Tuning a nanobody against the molybdopterin synthase catalytic subunit

An arginine projects from a helix on the target, the molybdopterin synthase catalytic subunit of a Bacteroidota/Chlorobiota group bacterium, with a glutamate on one side and a patch of valines on the other. The binder, a nanobody, is modelled against this surface. Every structure and binding outcome here comes from computation rather than experiment.

Target sequence: MEPPSDRDWWSALTEEPLDVGAVHAFLADERAGGTCVFVGTSRRWTDGAETDLLTYEAYPDMAEAELARLAVVAAERWDAVKVAVLHRTGAVPPPEASVAVGVACPHRAEAFEAARWLIDTLKESVPIWKTEHADRDA

Starting nanobody: QVQLQESGGGLVQAGGSLRLSCAASGTTSRFDDMGWYRQAPGKEREFVATIFYKGTTYYADSVKGRFTISRDNAKNTVYLQMNSLKPEDTAVYYCAVRSADSPPRPYWGQGTQVTVSS

Structure prediction before any mutation:
């Protein structure tokens, strides 16, 4: 997956593993003094239950539009110089990343606030469903 | 409470144009984004276009180059200029707006029918 070259916000829905290094590289900008990256990962254990695999399904056109919308809103509300919002679909085995959000701002407070808002809002509004599989294959 | 007044739908021949409007009113500090979605019979609702408070636009690929979204922040009104209409554009078009003060769910309009005849 490739970051955009023609704008300062990057949204993507992909079946490929997320490249958090590329997200960090995209966010680098001489205008920024604070960058916050959040990575949500698949966990082996949730509330005491073992999860062997997460799968994520999406309504792709709506999910892509919503990810783009969130990136632009975050950039406008916190005056971010760059924003990235990426979500993986398909199988995401522990400990792989399912979501990466990143915000670069002139100062750190806004970067933290926008990143927090992005991940919290994304979980509420993006039409992506996860299914936890506790498969005990022989 | 946010209220939406949609207008501008109707029947048009292929190749024609329509302009949709949606005026938002109610108690809020500002609307982060205002946009349009559409739903054809038997199909799922799909994204059409969004315009953000500072003027950034985002379009579905199927309408790029034919549709133009704009907004008037003083009137809290979003417009969709639809040119070069095709029968495939036939749908109910829904205005969707989001306020800076509310949860991430949009406020939805009632919908306006756009019908493009061959």

Numbering is sequential along each chain, with no antibody scheme, and all mutations are in the binder. At the outset, binder D33 in CDR1, F52 in CDR2 and R98 in CDR3 surround that arginine, target R69.

1. If we make D33->K, G55->D and P104->I in the starting design, do we lose affinity? Yes, predicted affinity falls sharply, and no reliable complex emerges. D33 had a salt bridge to target R69, which lysine would likely repel. But P104 also lay against target T121, E124 and S125, and D55 brings negative charge near target E76, so the blame cannot be assigned.

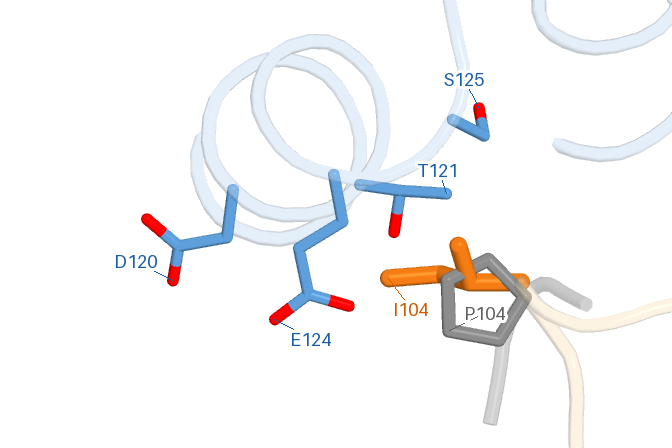
P104->I overlaid on the earlier pose near target T121, E124 and S125, with the old side chain gray, the new one orange and target residues blue. These views use one predicted model apiece and draw its polar contacts as dashes; the text follows the consensus of the predictions, so the two can differ.

2. In the model, do D32->Q, Y53->F and T56->D tighten or loosen the complex? They loosen it greatly, leaving the binder's placement uncertain. Neutral glutamine cannot keep the salt bridge from D32 to target R77, and aspartate puts a charge where T56 touched the nonpolar target V72. Either could matter, while Y53 only grazed target E76.

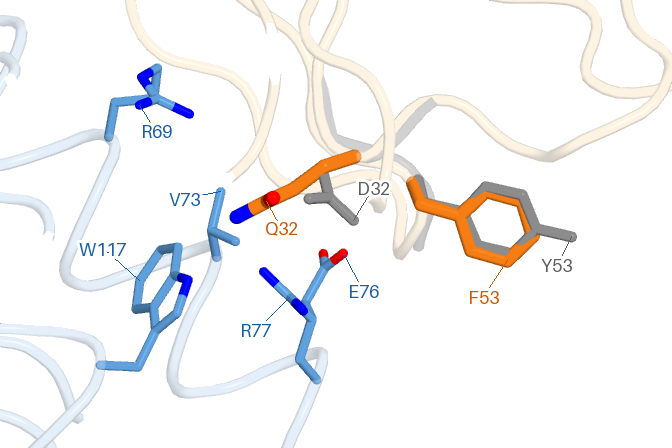
D32->Q and Y53->F overlaid on the earlier pose near target V73, E76 and R77.

3. Suppose we introduce R98->H: what happens to binding? Predicted binding increases greatly. R98 formed a salt bridge with target E66 but also pressed its positive charge against target R69. Histidine gives up the bridge, stays against R69 and hydrogen bonds to it. Trading repulsion for a hydrogen bond from a mostly neutral ring probably explains the gain. This variant becomes the best design so far, and H98 is carried forward.

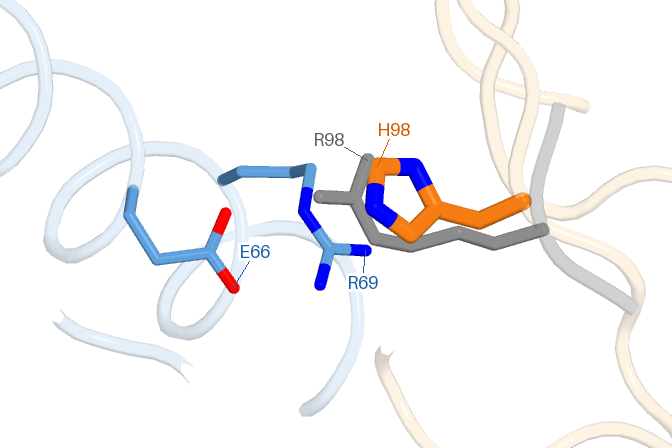
R98->H beside target E66 and R69.

4. Is the variant with F52->N, K54->N and H98->D worth synthesizing for tighter binding? No, it is predicted to bind far worse, with no dependable binding mode. F52 covered target R69, V72 and V73, K54 paired with target D79, and H98 hydrogen bonded to R69. Small polar replacements disturb all these sites together, so their effects cannot be separated.

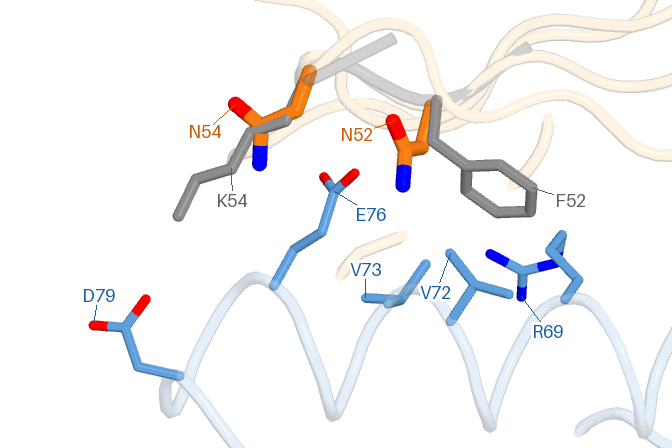
F52->N and K54->N overlaid on the earlier pose near target R69, V72, V73 and D79.

5. Does F52->Y make the association less stable? Yes, the modelled association weakens. Tyrosine still covers target R69, V72 and V73, but in the binder's framework Y37 loses target M62 and F47 loses target A65. Accommodating a hydroxyl at this largely nonpolar patch may shift the whole nanobody.

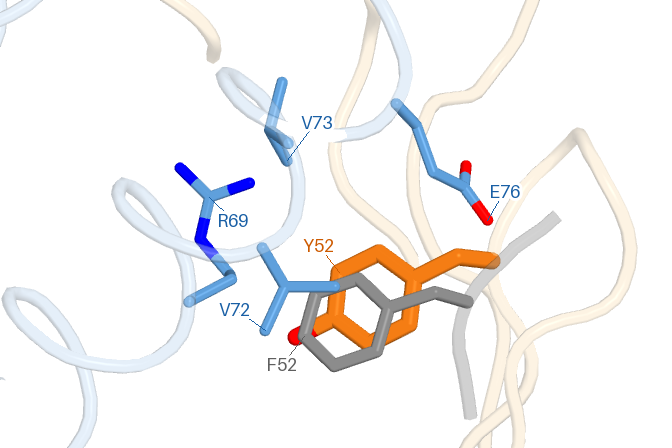
F52->Y beside target R69, V72 and V73.

6. Do D32->E, F52->H and Y58->W cost us anything in binding? Yes, much predicted binding is lost, and the interface cannot be placed reliably. Glutamate lengthens the acid paired with target R77, histidine brings polarity to the target's valines, and tryptophan adds bulk where Y58 met target W9 and A68. Any of these could spoil the fit.

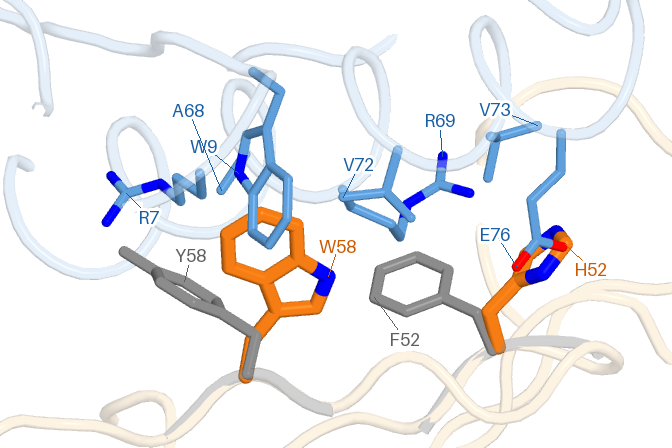
Y58->W and F52->H overlaid on the earlier pose near target W9, A68, R69 and V72.

7. If we make H98->V, do we lose affinity? Yes, computed affinity drops steeply, and no convincing complex remains. Valine is uncharged, but its short, branched side chain cannot hydrogen bond to target R69. Histidine therefore seems to offer more than the mere removal of arginine's charge.

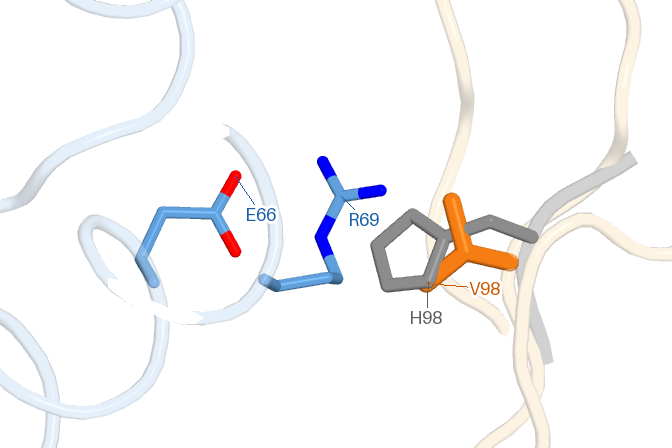
H98->V beside target E66 and R69.

8. Does H98->D tighten or loosen the modelled complex? It loosens it severely, and the binder has no well-defined position. An acid might seem a natural partner for target R69, but target E66 is also close and may repel it. Aspartate also lacks the ring that histidine rested against R69.

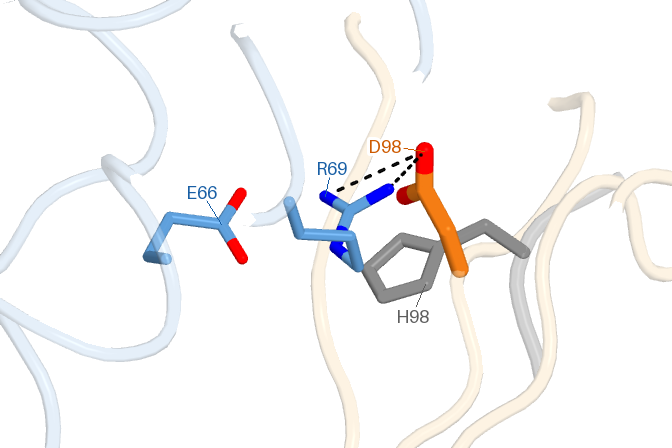
H98->D beside target E66 and R69.

9. What happens to binding if we introduce D33->Y, F52->Y and A100->G? Predicted binding decreases greatly, with no trustworthy structure to inspect. Y33 cannot keep the salt bridge to target R69, and glycine may make CDR3 floppier where A100 brushed target R77. F52->Y alone did less harm, which suggests that at least one other mutation adds to the loss.

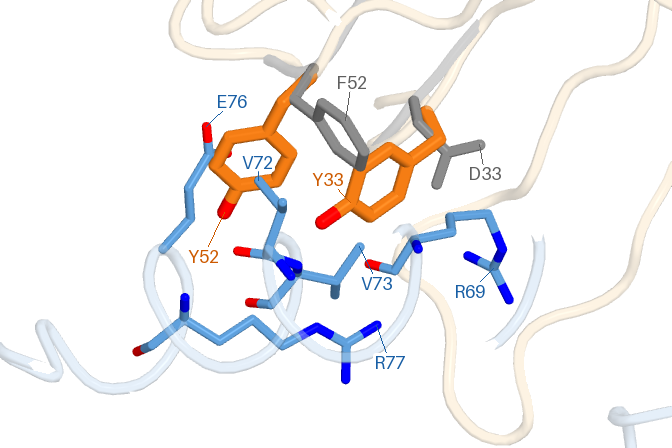
D33->Y and F52->Y overlaid on the earlier pose near target R69, V72 and V73.

10. Is the variant with D33->A, Y58->F and P104->Q worth making for tighter binding? No, it is expected to bind far worse. A33 still touches target R69 but has no salt bridge, and binder D32 loses its bridge to target R77. F58 stays against target W9 and A68, while Q104 keeps target T121 and E124 but leaves S125. Binder P103 gains a backbone hydrogen bond to R69 and contact with target W117, yet the lost charge pairs plausibly outweigh these.

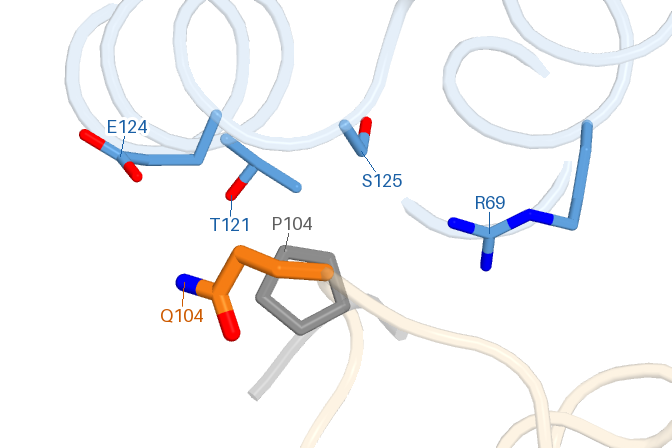
P104->Q beside target T121, E124 and S125.

11. Does F52->L make the association less stable? Yes, it is predicted to be far less stable, and the binding mode becomes uncertain. Leucine is hydrophobic too, but it probably cannot match the broad, flat face that phenylalanine spreads across target R69, V72 and V73.

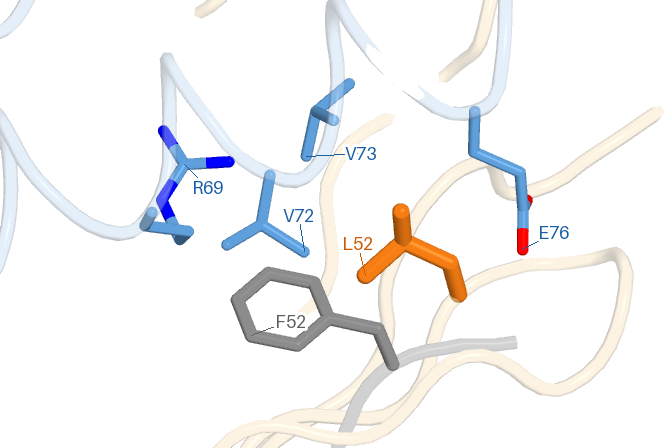
F52->L beside target R69, V72 and V73.

12. Is there a binding cost to R30->I, D33->E and F52->V? Yes, the computed cost is large, and no credible complex forms. R30 only skimmed target R77. Glutamate keeps the charge facing target R69 but changes its reach, and valine removes the ring over target V72 and V73. Losing that ring is a likely contributor, though this variant does not isolate it.

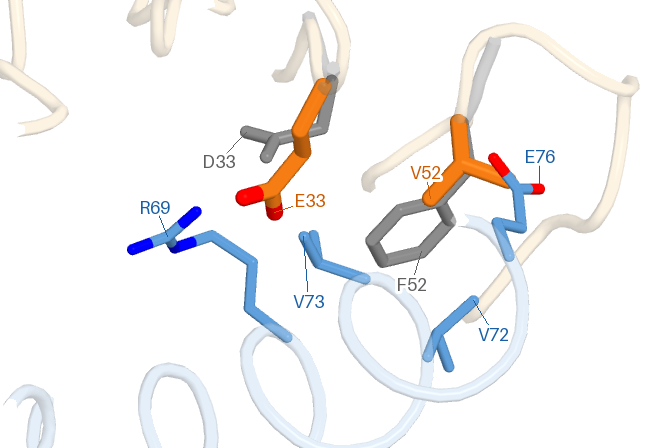
F52->V and D33->E overlaid on the earlier pose near target R69, V72 and V73.

13. If we make D33->W, Y53->N and P104->I, does affinity fall? Yes, predicted affinity falls a long way, and the new contacts are unresolved. Bulky tryptophan replaces the acid paired with target R69, and isoleucine removes proline's backbone constraint beside target T121, E124 and S125. Y53 had little contact with target E76. Suspicion again falls on losing D33, although it is not changed alone.

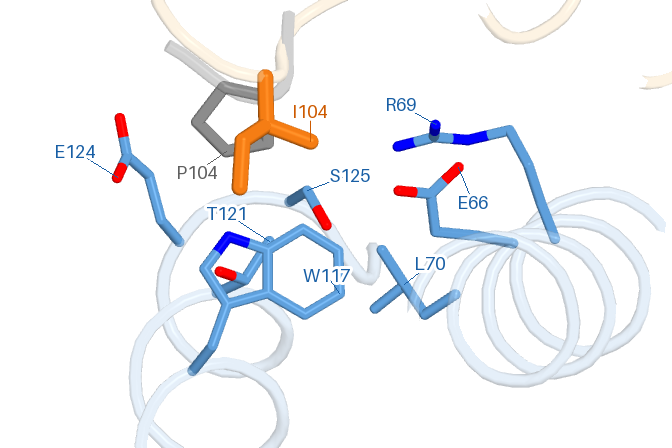
P104->I overlaid on the earlier pose near target W117, T121, E124 and S125.

14. In the model, does F52->I tighten or loosen the complex? It loosens it greatly, leaving no reliable fit against target R69, V72 and V73. Isoleucine branches differently from leucine and fares similarly, strengthening the inference that this patch favors an aromatic ring.

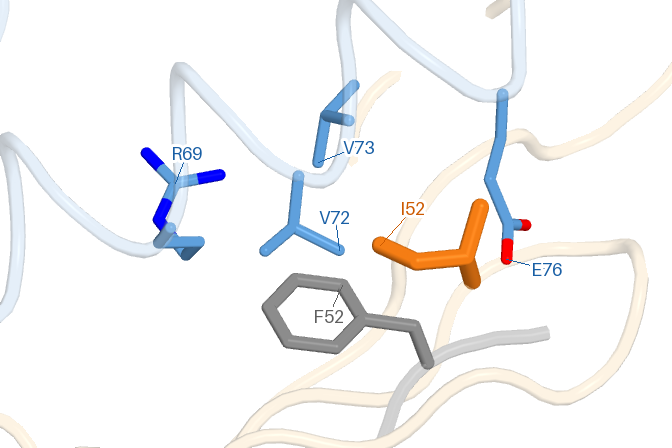
F52->I beside target R69, V72 and V73.

15. Suppose we introduce D32->W: how does binding respond? Predicted binding decreases. Tryptophan lies against target V73 and R77 but forfeits the salt bridge to R77. Elsewhere, binder T56 gains a hydrogen bond to target E76, and binder P104 exchanges target E124 for W117. The new contacts apparently do not repay the lost charge pairing.

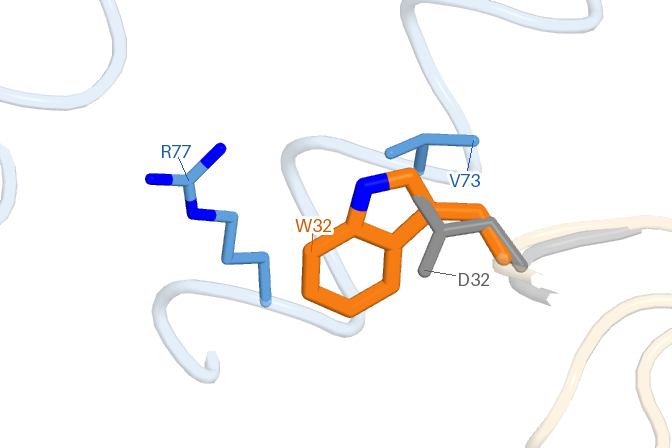
D32->W beside target V73 and R77.

16. Is the variant with F52->Y, K54->R and P104->G worth synthesizing for higher affinity? No, it is predicted to bind worse. Y52 and R54 keep their predecessors' contacts, but G104 scarcely reaches the target, while binder P103 engages target R69, W117 and T121. Binder Y37, F47 and Y58 lose target M62, A65 and A68, respectively. This resembles F52->Y alone, so tyrosine may account for much of the decline.

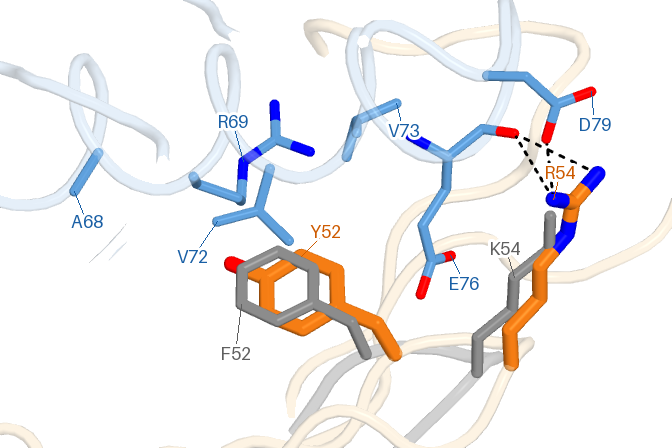
F52->Y and K54->R beside target R69, V72, E76 and D79.

17. Do K54->R, S99->L and P104->S make the association less stable? No, the modelled association becomes more stable. R54 preserves lysine's hydrogen bonds to target E76 and salt bridge to target D79, and L99 makes no lasting target contact. S104 gives up target T121 and S125 but hydrogen bonds to target E124. Binder P103 settles against target W117 and T121, its backbone hydrogen bonding to target R69. Similar P103 contacts arose in weaker variants, making the serine's bond an appealing explanation, but no mutation is isolated. All three are carried forward in the new best design so far.

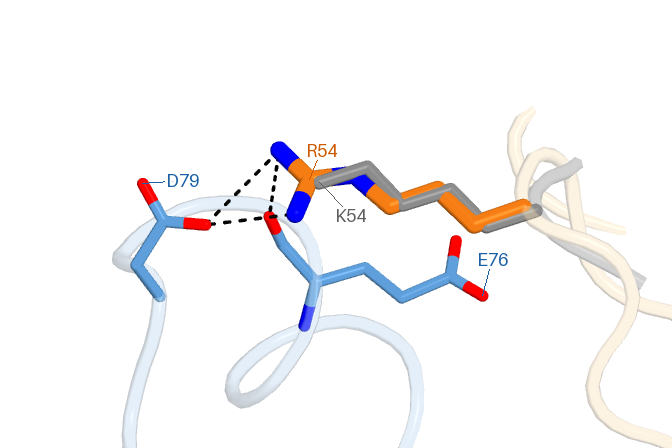
K54->R beside target E76 and D79.

18. Does R54->Y cost us anything in binding? Yes, predicted binding is reduced. Tyrosine still leans on target E76 and hydrogen bonds to it through its own backbone. It loses the bond to the backbone of E76 and the salt bridge to target D79, suggesting that this acidic edge prefers a long, positive side chain.

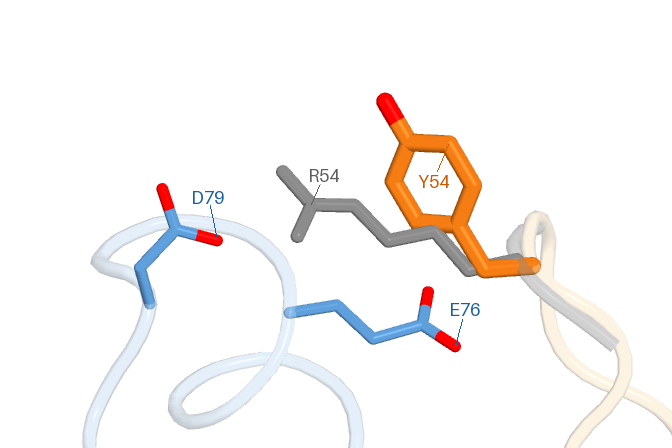
R54->Y beside target E76 and D79.

The best design overall is variant 17, which carries K54->R, R98->H, S99->L and P104->S. Its interface is confidently modelled, and it is predicted to bind far better than the starting nanobody.

Final sequence: QVQLQESGGGLVQAGGSLRLSCAASGTTSRFDDMGWYRQAPGKEREFVATIFYRGTTYYADSVKGRFTISRDNAKNTVYLQMNSLKPEDTAVYYCAVHLADSPSRPYWGQGTQVTVSS

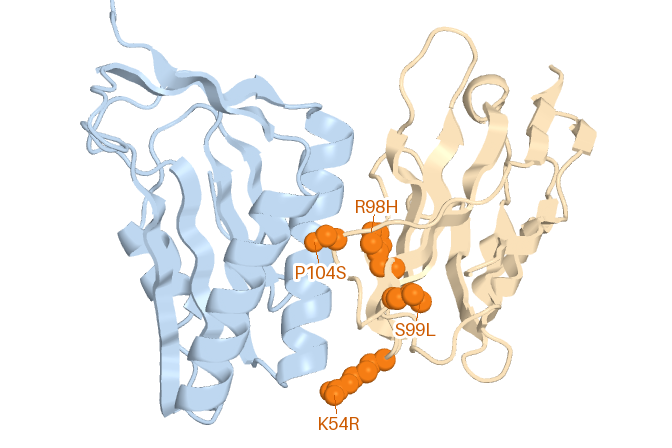
The whole final complex, with the target pale blue, the binder pale orange and side chains that differ from the start as orange spheres.

The predictions favor a binder built around target R69. Binder H98 offers it a compact, hydrogen-bonding ring, where arginine, valine and aspartate all do far worse. Binder F52 spans R69 and the target's V72 and V73; tyrosine is poorer there, and leucine or isoleucine much poorer. Binder D33 supplies a salt bridge to R69 that seems worth keeping, although the evidence comes only from combined mutations.

Around this core, the predictions favor complementary charges: binder D32 facing target R77, and arginine or lysine at binder position 54 facing target E76 and D79. Swapping these charges for aromatic bulk is best avoided. Binder P103 and S104 appear to suit target W117, T121 and E124, while binder Y37, F47 and Y58 should stay seated against target M62, A65 and A68.